# Substitutions in a minibinder against a YbaB/EbfC family protein

The target was a YbaB/EbfC DNA-binding family protein from Glycomyces.

Target sequence: MTDRNRDPQEMLRRLEQMQADAEQMMARYEQLADEMGASEVEVVSEDGLLRVKLDAEGKVAQIGIDEYAMRMRQSLAPSIMMLIEQAKAEYGVKMTEMAQSLLGDRMDVMGMVRSTLPEDQRARFDRERGL

Starting binder sequence: MSEKEERKLFEKLLKKLEKEVKKLFKKLKHLSKEAKEKFIKDFIEGLRKMSFKEFKENAGPILLSLRIIQGVPKEDIKRLMKIVRFEIQKIDDN

In silico complex, binder last:
Amino acid sequence: MTDRNRDPQEMLRRLEQMQADAEQMMARYEQLADEMGASEVEVVSEDGLLRVKLDAEGKVAQIGIDEYAMRMRQSLAPSIMMLIEQAKAEYGVKMTEMAQSLLGDRMDVMGMVRSTLPEDQRARFDRERGL
Amino acid sequence: MSEKEERKLFEKLLKKLEKEVKKLFKKLKHLSKEAKEKFIKDFIEGLRKMSFKEFKENAGPILLSLRIIQGVPKEDIKRLMKIVRFEIQKIDDN
């Protein structure tokens, strides 16, 4: 076929179409991630006094600290950090489950993600996916 | 184009994709060099098990799966998608 002999305006049009297709594909997969709940991860501590909410990028967007949580004193900061790690693990599992469901048995996405985690984070990841 | 030639071009595409993913992962400070290398190796080996047709039909989900690594920006995935679609088109046009 003679596609490489086409004029520059047709090549530009093809490049614009490829860009539009990529943007549409991104939007569709963001919609799928939202439907699976990965874009709205929020975790609450067992006592209900601490909350962590992540954004769609998996970054901490909000930390809620109830007035009564101030009684934790020296344990407050470690508790918040633990809750953040829990939120990140939940986000990671949900995103990994989405990718795994889309790829089926073509790739072991869960195993690949697990292998990128430090040892202490692997236990948390396993706990979130096993439940 | 013969199946053997198509396979050769697909392997070249995967090598280019590997290079681009390596560039992207260099920016991720929270991962060790060893973790990056292992993930990239497993990712590309998984893709190498696919036919070109399977890769082409699943390119979106494949590239979006890189978002599961904390810190990978959406813009970098969009850039990878454009690169991959361009390489796919070159193979299809051949």

All structures and binding effects described here were predicted by computation, and none was measured at the bench.

## Step 1: p.Phe43Asn

In the binder's second helix, p.Phe43Asn was predicted to be severely damaging. Phe43 had rested against target Met107 and Met112, whereas the asparagine variant could not be reliably placed on the target. A small polar amide was probably a poor substitute for an aromatic ring beside these methionines. The starting design remained the current lead.

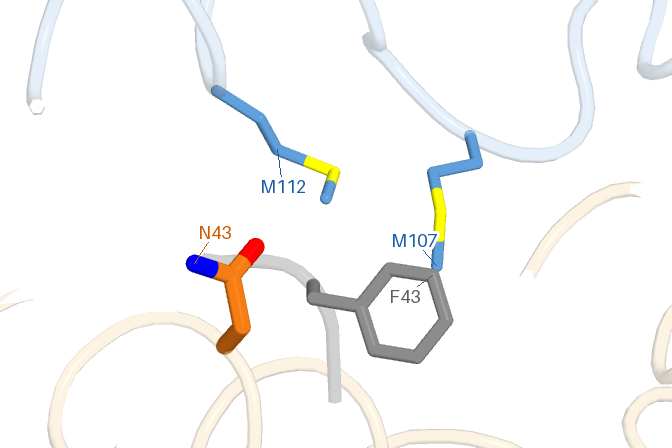
Binder p.Phe43Asn beside target Met107 and Met112, with the old side chain gray, the new one orange and target residues blue. Only one of the repeated predictions is pictured each time, with dashes for its possible hydrogen bonds; some don't hold up in repeat predictions, and the text doesn't count them.

## Step 2: p.Met81Phe and p.Lys82Ile

Together, p.Met81Phe and p.Lys82Ile in helix 4 outperformed the current lead in silico. Met81 had touched target Met26; Phe81 instead lay across Asp21, Ala22 and Met25. Ile82 kept the lysine's contact with target Gln19 and added Met18. Broader nonpolar coverage of this target helix plausibly helped, though neither substitution could be credited alone. Both were carried forward.

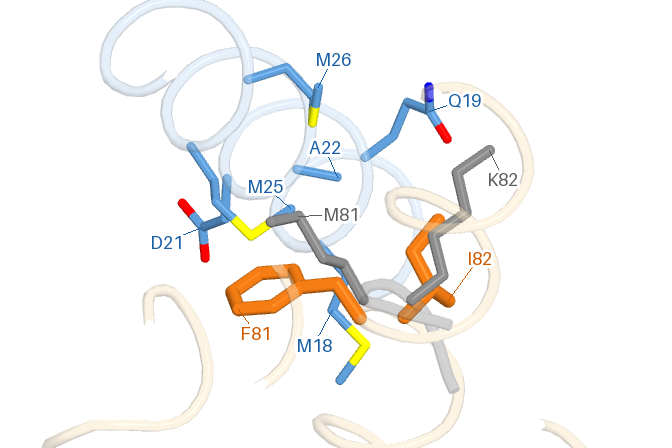
Binder p.Met81Phe and p.Lys82Ile with target Met18, Gln19, Asp21, Ala22, Met25 and Met26.

## Step 3: p.Lys78Glu

Also in helix 4, p.Lys78Glu underperformed in silico and was dropped. Glutamate still met target Ala22, Glu23 and Met26, but the lysine's salt bridge to Glu23 was gone. Replacing an attractive pair with neighbouring negative charges was the likely cost.

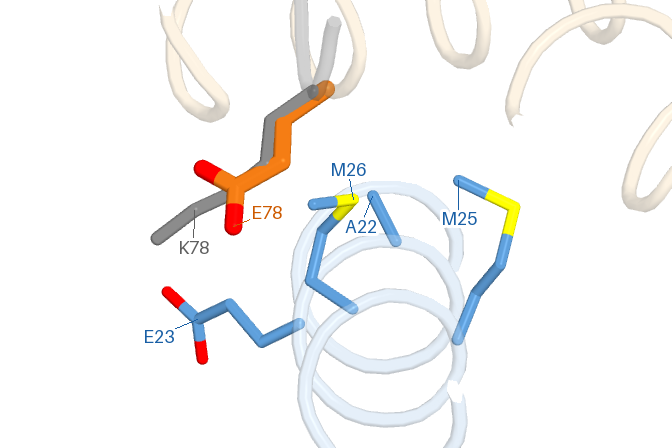
Binder p.Lys78Glu with target Ala22, Glu23, Met25 and Met26.

## Step 4: p.Arg85Ile

Further along that helix, p.Arg85Ile was predicted to be damaging. Arg85 had leaned on target Met18 and formed a salt bridge with Asp21. Isoleucine touched target Asp21, Ala22 and Met25 but could not pair with the charge, and binder Lys78, Phe81 and Ile82 also lost contacts. The new packing apparently failed to compensate, and Arg85 stayed.

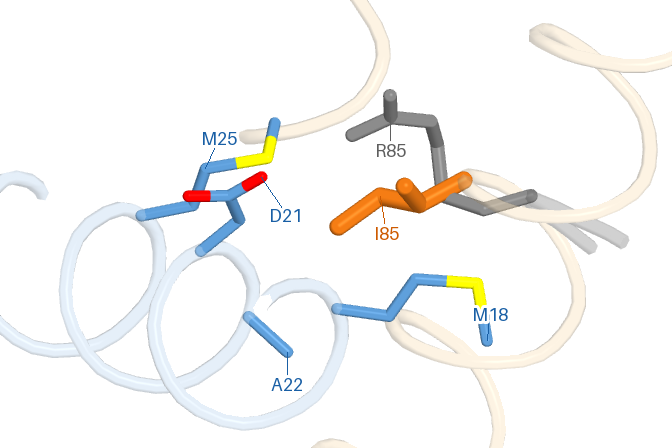
Binder p.Arg85Ile with target Met18, Asp21, Ala22 and Met25.

## Step 5: p.Phe43Ser and p.Phe81Met

A variant combining p.Phe43Ser with the reversion p.Phe81Met underperformed in silico. Serine only grazed target Met107 and Met112, while Met81 kept target Ala22 and Met25 but exchanged Asp21 for Met26. The salt bridge from binder Arg67 to target Glu57 also disappeared. Losing either ring could have contributed, and both phenylalanines were retained.

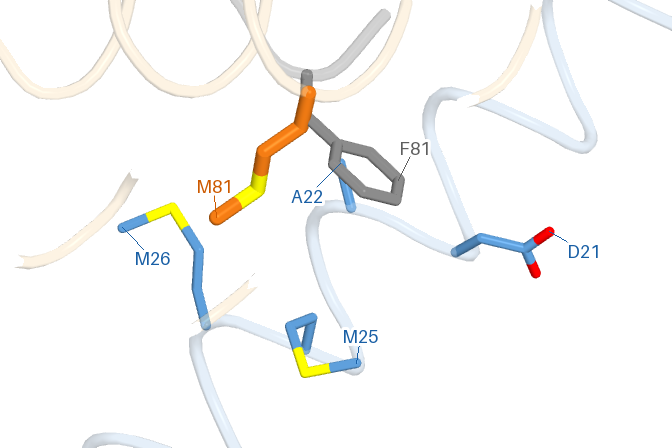
Binder p.Phe81Met with target Asp21, Ala22, Met25 and Met26.

## Step 6: p.Ile69Thr

In helix 3, p.Ile69Thr was predicted to be highly advantageous. Ile69 had made no consistent target contact, but threonine settled against target Val113. Its neighbour, binder Ile68, left Val113 and gained target Tyr29, Met98 and Ala99, while binder Arg67 lost its bridge to target Glu57. The smaller side chain may have let the helix seat better, with much of the benefit arising next door. This variant became the current lead.

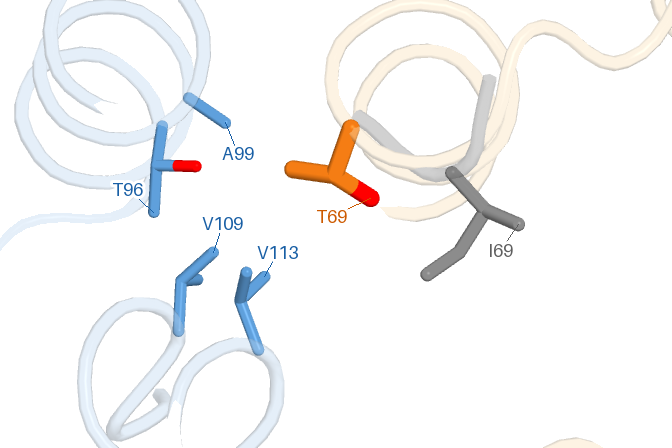
Binder p.Ile69Thr with target Thr96, Ala99, Val109 and Val113.

## Step 7: p.Pro61Ala and p.Leu64Ile

The helix 3 pair p.Pro61Ala and p.Leu64Ile was predicted to be tolerated, without clear gain. Alanine, like proline, only brushed target Leu102 and Leu103, and Ile64 kept the leucine's contacts with target Met25, Met26 and Tyr29. Binder Arg67 traded target Tyr29 for a salt bridge to Glu57. The nonpolar surface seemed much the same, and neither substitution was kept.

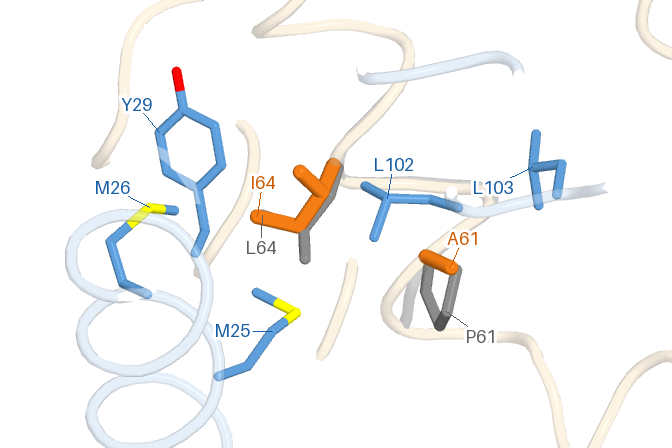
Binder p.Pro61Ala and p.Leu64Ile with target Met25, Met26, Tyr29, Leu102 and Leu103.

## Step 8: p.Phe43Val

On its own, p.Phe43Val underperformed the current lead in silico. Valine reached target Met107 but not Met112, and binder Leu47 lost its hold on Met107. This suggested that position 43 needed reach as well as hydrophobicity. Phe43 stayed.

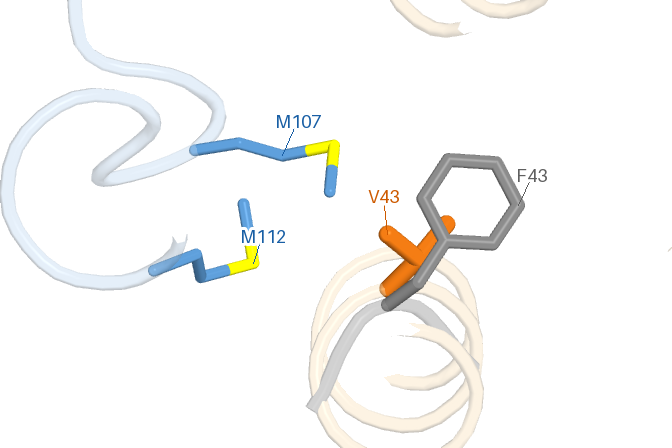
Binder p.Phe43Val with target Met107 and Met112.

## Step 9: p.Phe43Val and p.Arg67Met

Pairing p.Phe43Val with p.Arg67Met in helix 3 was predicted to be severely damaging, and the pair was discarded. Val43 scarcely reached target Met107 and Met112. Arg67 had lain against target Tyr29, but methionine found no stable partner. Since valine alone had cost less, Met67 probably added to the damage in this background.

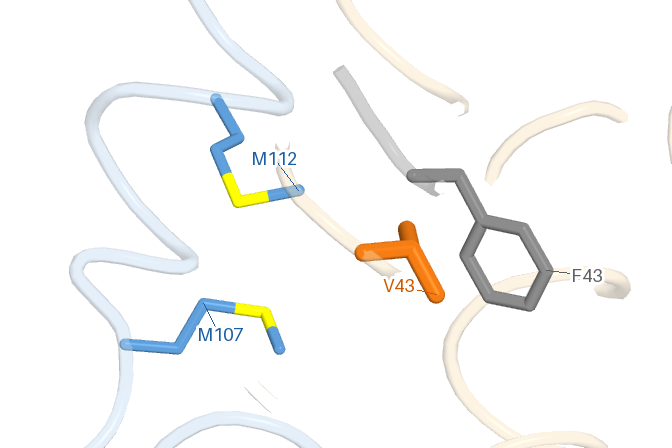
Binder p.Phe43Val in the paired variant, with target Met107 and Met112.

## Step 10: p.Arg67Leu and p.Phe86Glu

With p.Arg67Leu in helix 3 and p.Phe86Glu in helix 4, the binder underperformed by a wide margin in silico. Leu67 lost the contact with target Tyr29, while position 86 remained at the fringe of target Met18. The whole binder shifted, separating its Phe43 from target Met112 and its Leu47 from target Met107. Either substitution might have caused that movement, and neither was retained.

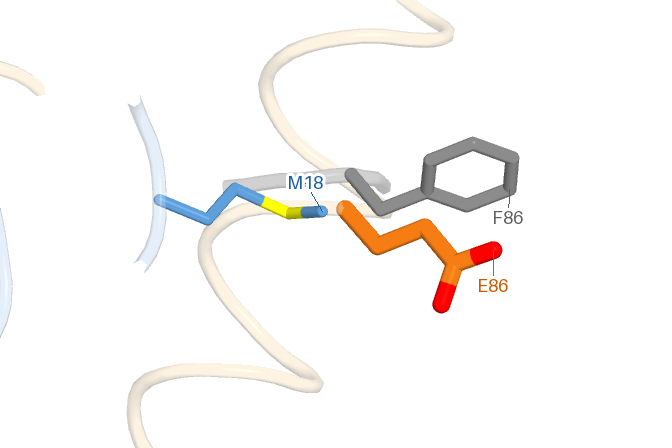
Binder p.Phe86Glu with target Met18.

## Step 11: p.Ile68Val

The helix 3 substitution p.Ile68Val was predicted to be damaging and was set aside. Both side chains touched target Tyr29, Met95, Met98 and Ala99, so the contacts alone did not explain the result. Valine, a carbon smaller, may have filled this hydrophobic patch less snugly.

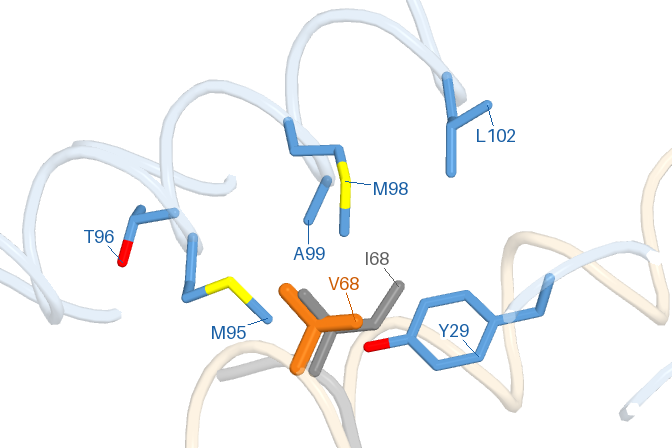
Binder p.Ile68Val with target Tyr29, Met95, Thr96, Met98, Ala99 and Leu102.

## Step 12: p.Phe43Ala and p.Ile68Val

The combination of p.Phe43Ala and p.Ile68Val underperformed in silico. Alanine made only glancing contact with target Met107 and Met112, while Val68 kept the isoleucine's partners. Both removed nonpolar bulk, but because Val68 was already unfavorable alone, the alanine's share was unclear. The current lead stood.

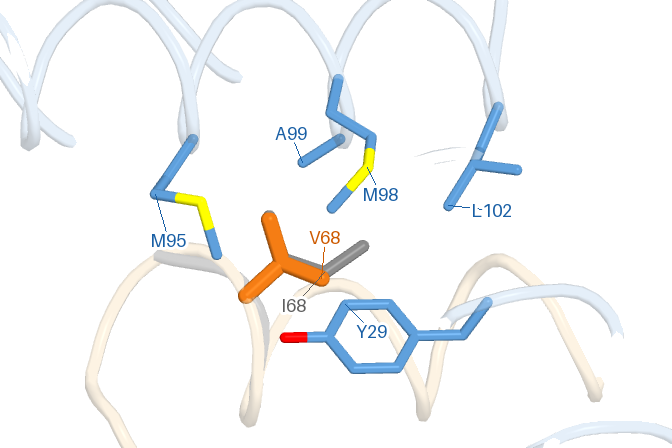
Binder p.Ile68Val in the Ala43 variant, with target Tyr29, Met95, Met98, Ala99 and Leu102.

## Step 13: p.Asn58Tyr and p.Ile68Val

Within helix 3, p.Asn58Tyr plus p.Ile68Val was predicted to be damaging. Tyrosine preserved the asparagine's hydrogen bond and packing with target Arg106 and added Leu103, but Val68 now held only target Met95. Whatever the larger ring offered apparently did not offset the poorer fit at position 68. Neither went forward.

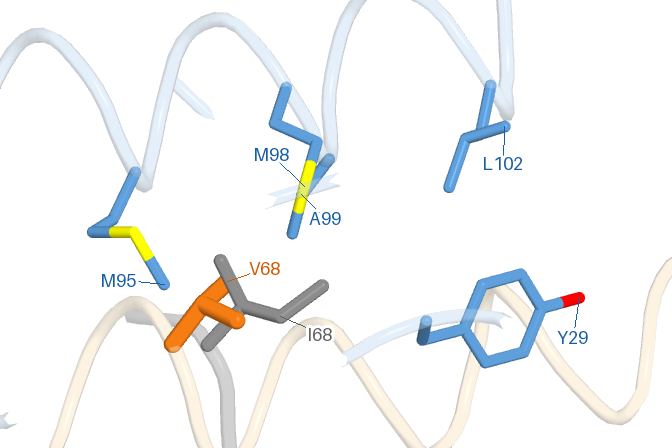
Binder p.Ile68Val in the Tyr58 variant, with target Tyr29, Met95, Met98, Ala99 and Leu102.

## Step 14: p.Gln89His

Near the end of helix 4, p.Gln89His was neutral in silico. Glutamine had skimmed target Arg14, whereas histidine rested on Met18, and binder Arg67 picked up target Met26. These added contacts brought no clear predicted benefit, and Gln89 was kept.

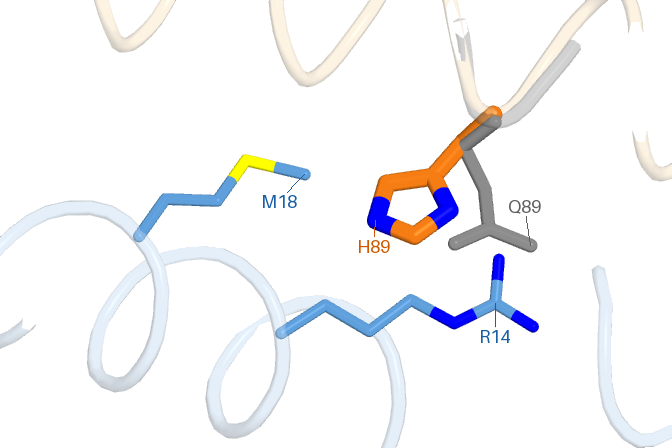
Binder p.Gln89His with target Arg14 and Met18.

## Step 15: p.Leu64Ile

Taken alone, p.Leu64Ile was predicted to be tolerated, roughly matching the current lead. Either isomer covered target Met25, Met26 and Tyr29, suggesting that the exact branching of this nonpolar side chain mattered little. Leu64 remained.

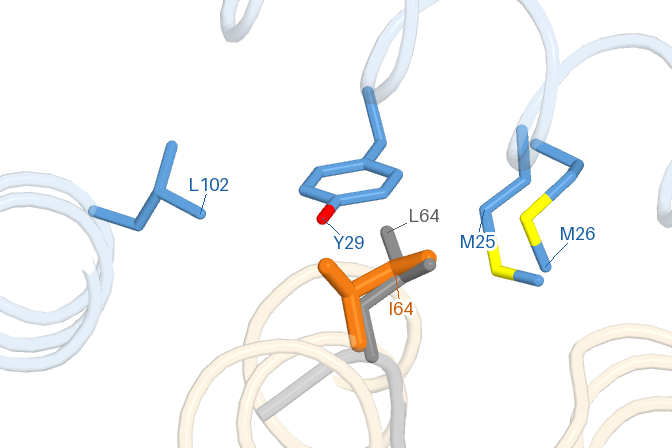
Binder p.Leu64Ile with target Met25, Met26, Tyr29 and Leu102.

## Step 16: p.Arg67Met and p.Lys74Ile

Combining p.Arg67Met with p.Lys74Ile in helix 4 gave a variant that underperformed in silico. Met67 again failed to hold target Tyr29. Lys74 had touched target Met26 and paired with Glu30; isoleucine gave up both and sat against Glu57, whose charge it could not complement. Binder Asn58 also lost target Arg106, which paired with binder Glu54 instead. The cost could not be assigned to either substitution, and both were dropped.

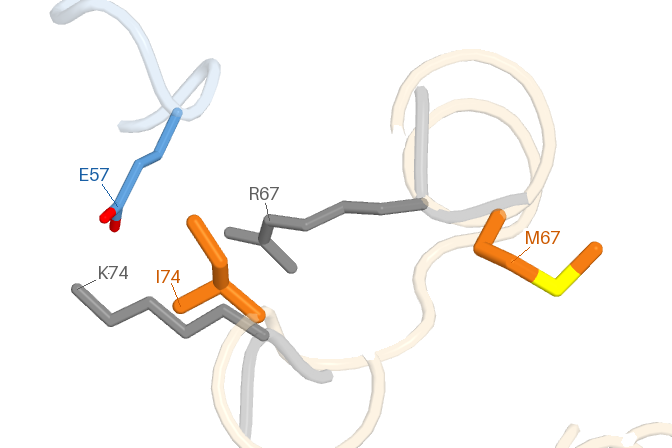
Binder p.Arg67Met and p.Lys74Ile with target Glu57, the old binder superimposed on the new pose.

## Step 17: p.Arg67His and p.Ile68Met

The adjacent helix 3 substitutions p.Arg67His and p.Ile68Met were predicted to be advantageous, and both were kept. Histidine preserved the contact with target Tyr29. Met68 retained target Tyr29, Met95, Met98 and Ala99 and extended to Leu102. Binder Thr69 also gained target Thr96, and binder Lys74 formed a salt bridge with target Glu57. The longer, flexible methionine plausibly filled the patch better, although its effect was not separated from the histidine's.

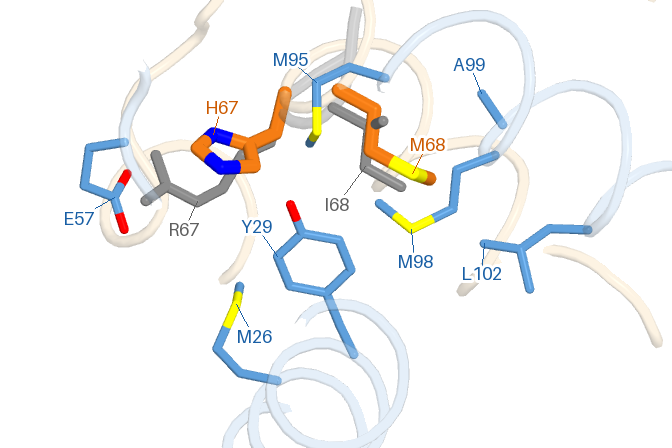
Binder p.Arg67His and p.Ile68Met with target Met26, Tyr29, Glu57, Met95, Met98, Ala99 and Leu102.

## The design with p.Arg67His, p.Ile68Met, p.Ile69Thr, p.Met81Phe and p.Lys82Ile

The best design of the series carried these five substitutions. It far outperformed the starting binder in silico, and its interface was predicted with confidence.

Final binder sequence: MSEKEERKLFEKLLKKLEKEVKKLFKKLKHLSKEAKEKFIKDFIEGLRKMSFKEFKENAGPILLSLHMTQGVPKEDIKRLFIIVRFEIQKIDDN

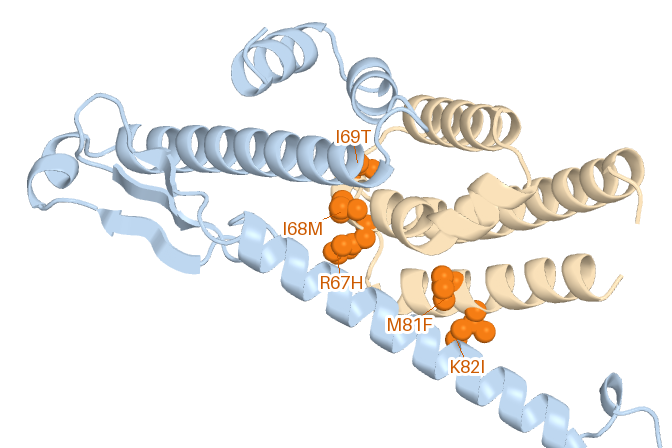
The whole final complex, with the target pale blue, the binder pale orange and side chains that differ from the start as orange spheres.

The predictions favored a binder that covered the target's methionine-rich surface with sizeable nonpolar side chains. On helix 2, that meant Phe43 against target Met107 and Met112. On helix 3, it meant leucine or isoleucine at 64, isoleucine or methionine at 68 against the patch around target Met95 and Ala99, and the smaller threonine at 69 beside target Val113. Arginine or histidine at binder position 67 could maintain contact with target Tyr29.

On helix 4, the predictions favored Phe81 and Ile82 as a pair, flanked by positive charges: binder Lys74 facing target Glu30 and Glu57, Lys78 facing target Glu23, and Arg85 facing target Asp21. The replacements tried at binder positions 61 and 89 made little difference. The predictions argued against shrinking positions 43 or 68, against replacing those helix 4 charges with acidic or nonpolar residues, and against methionine or leucine at 67, although the evidence for 67 and 74 came only from combined substitutions.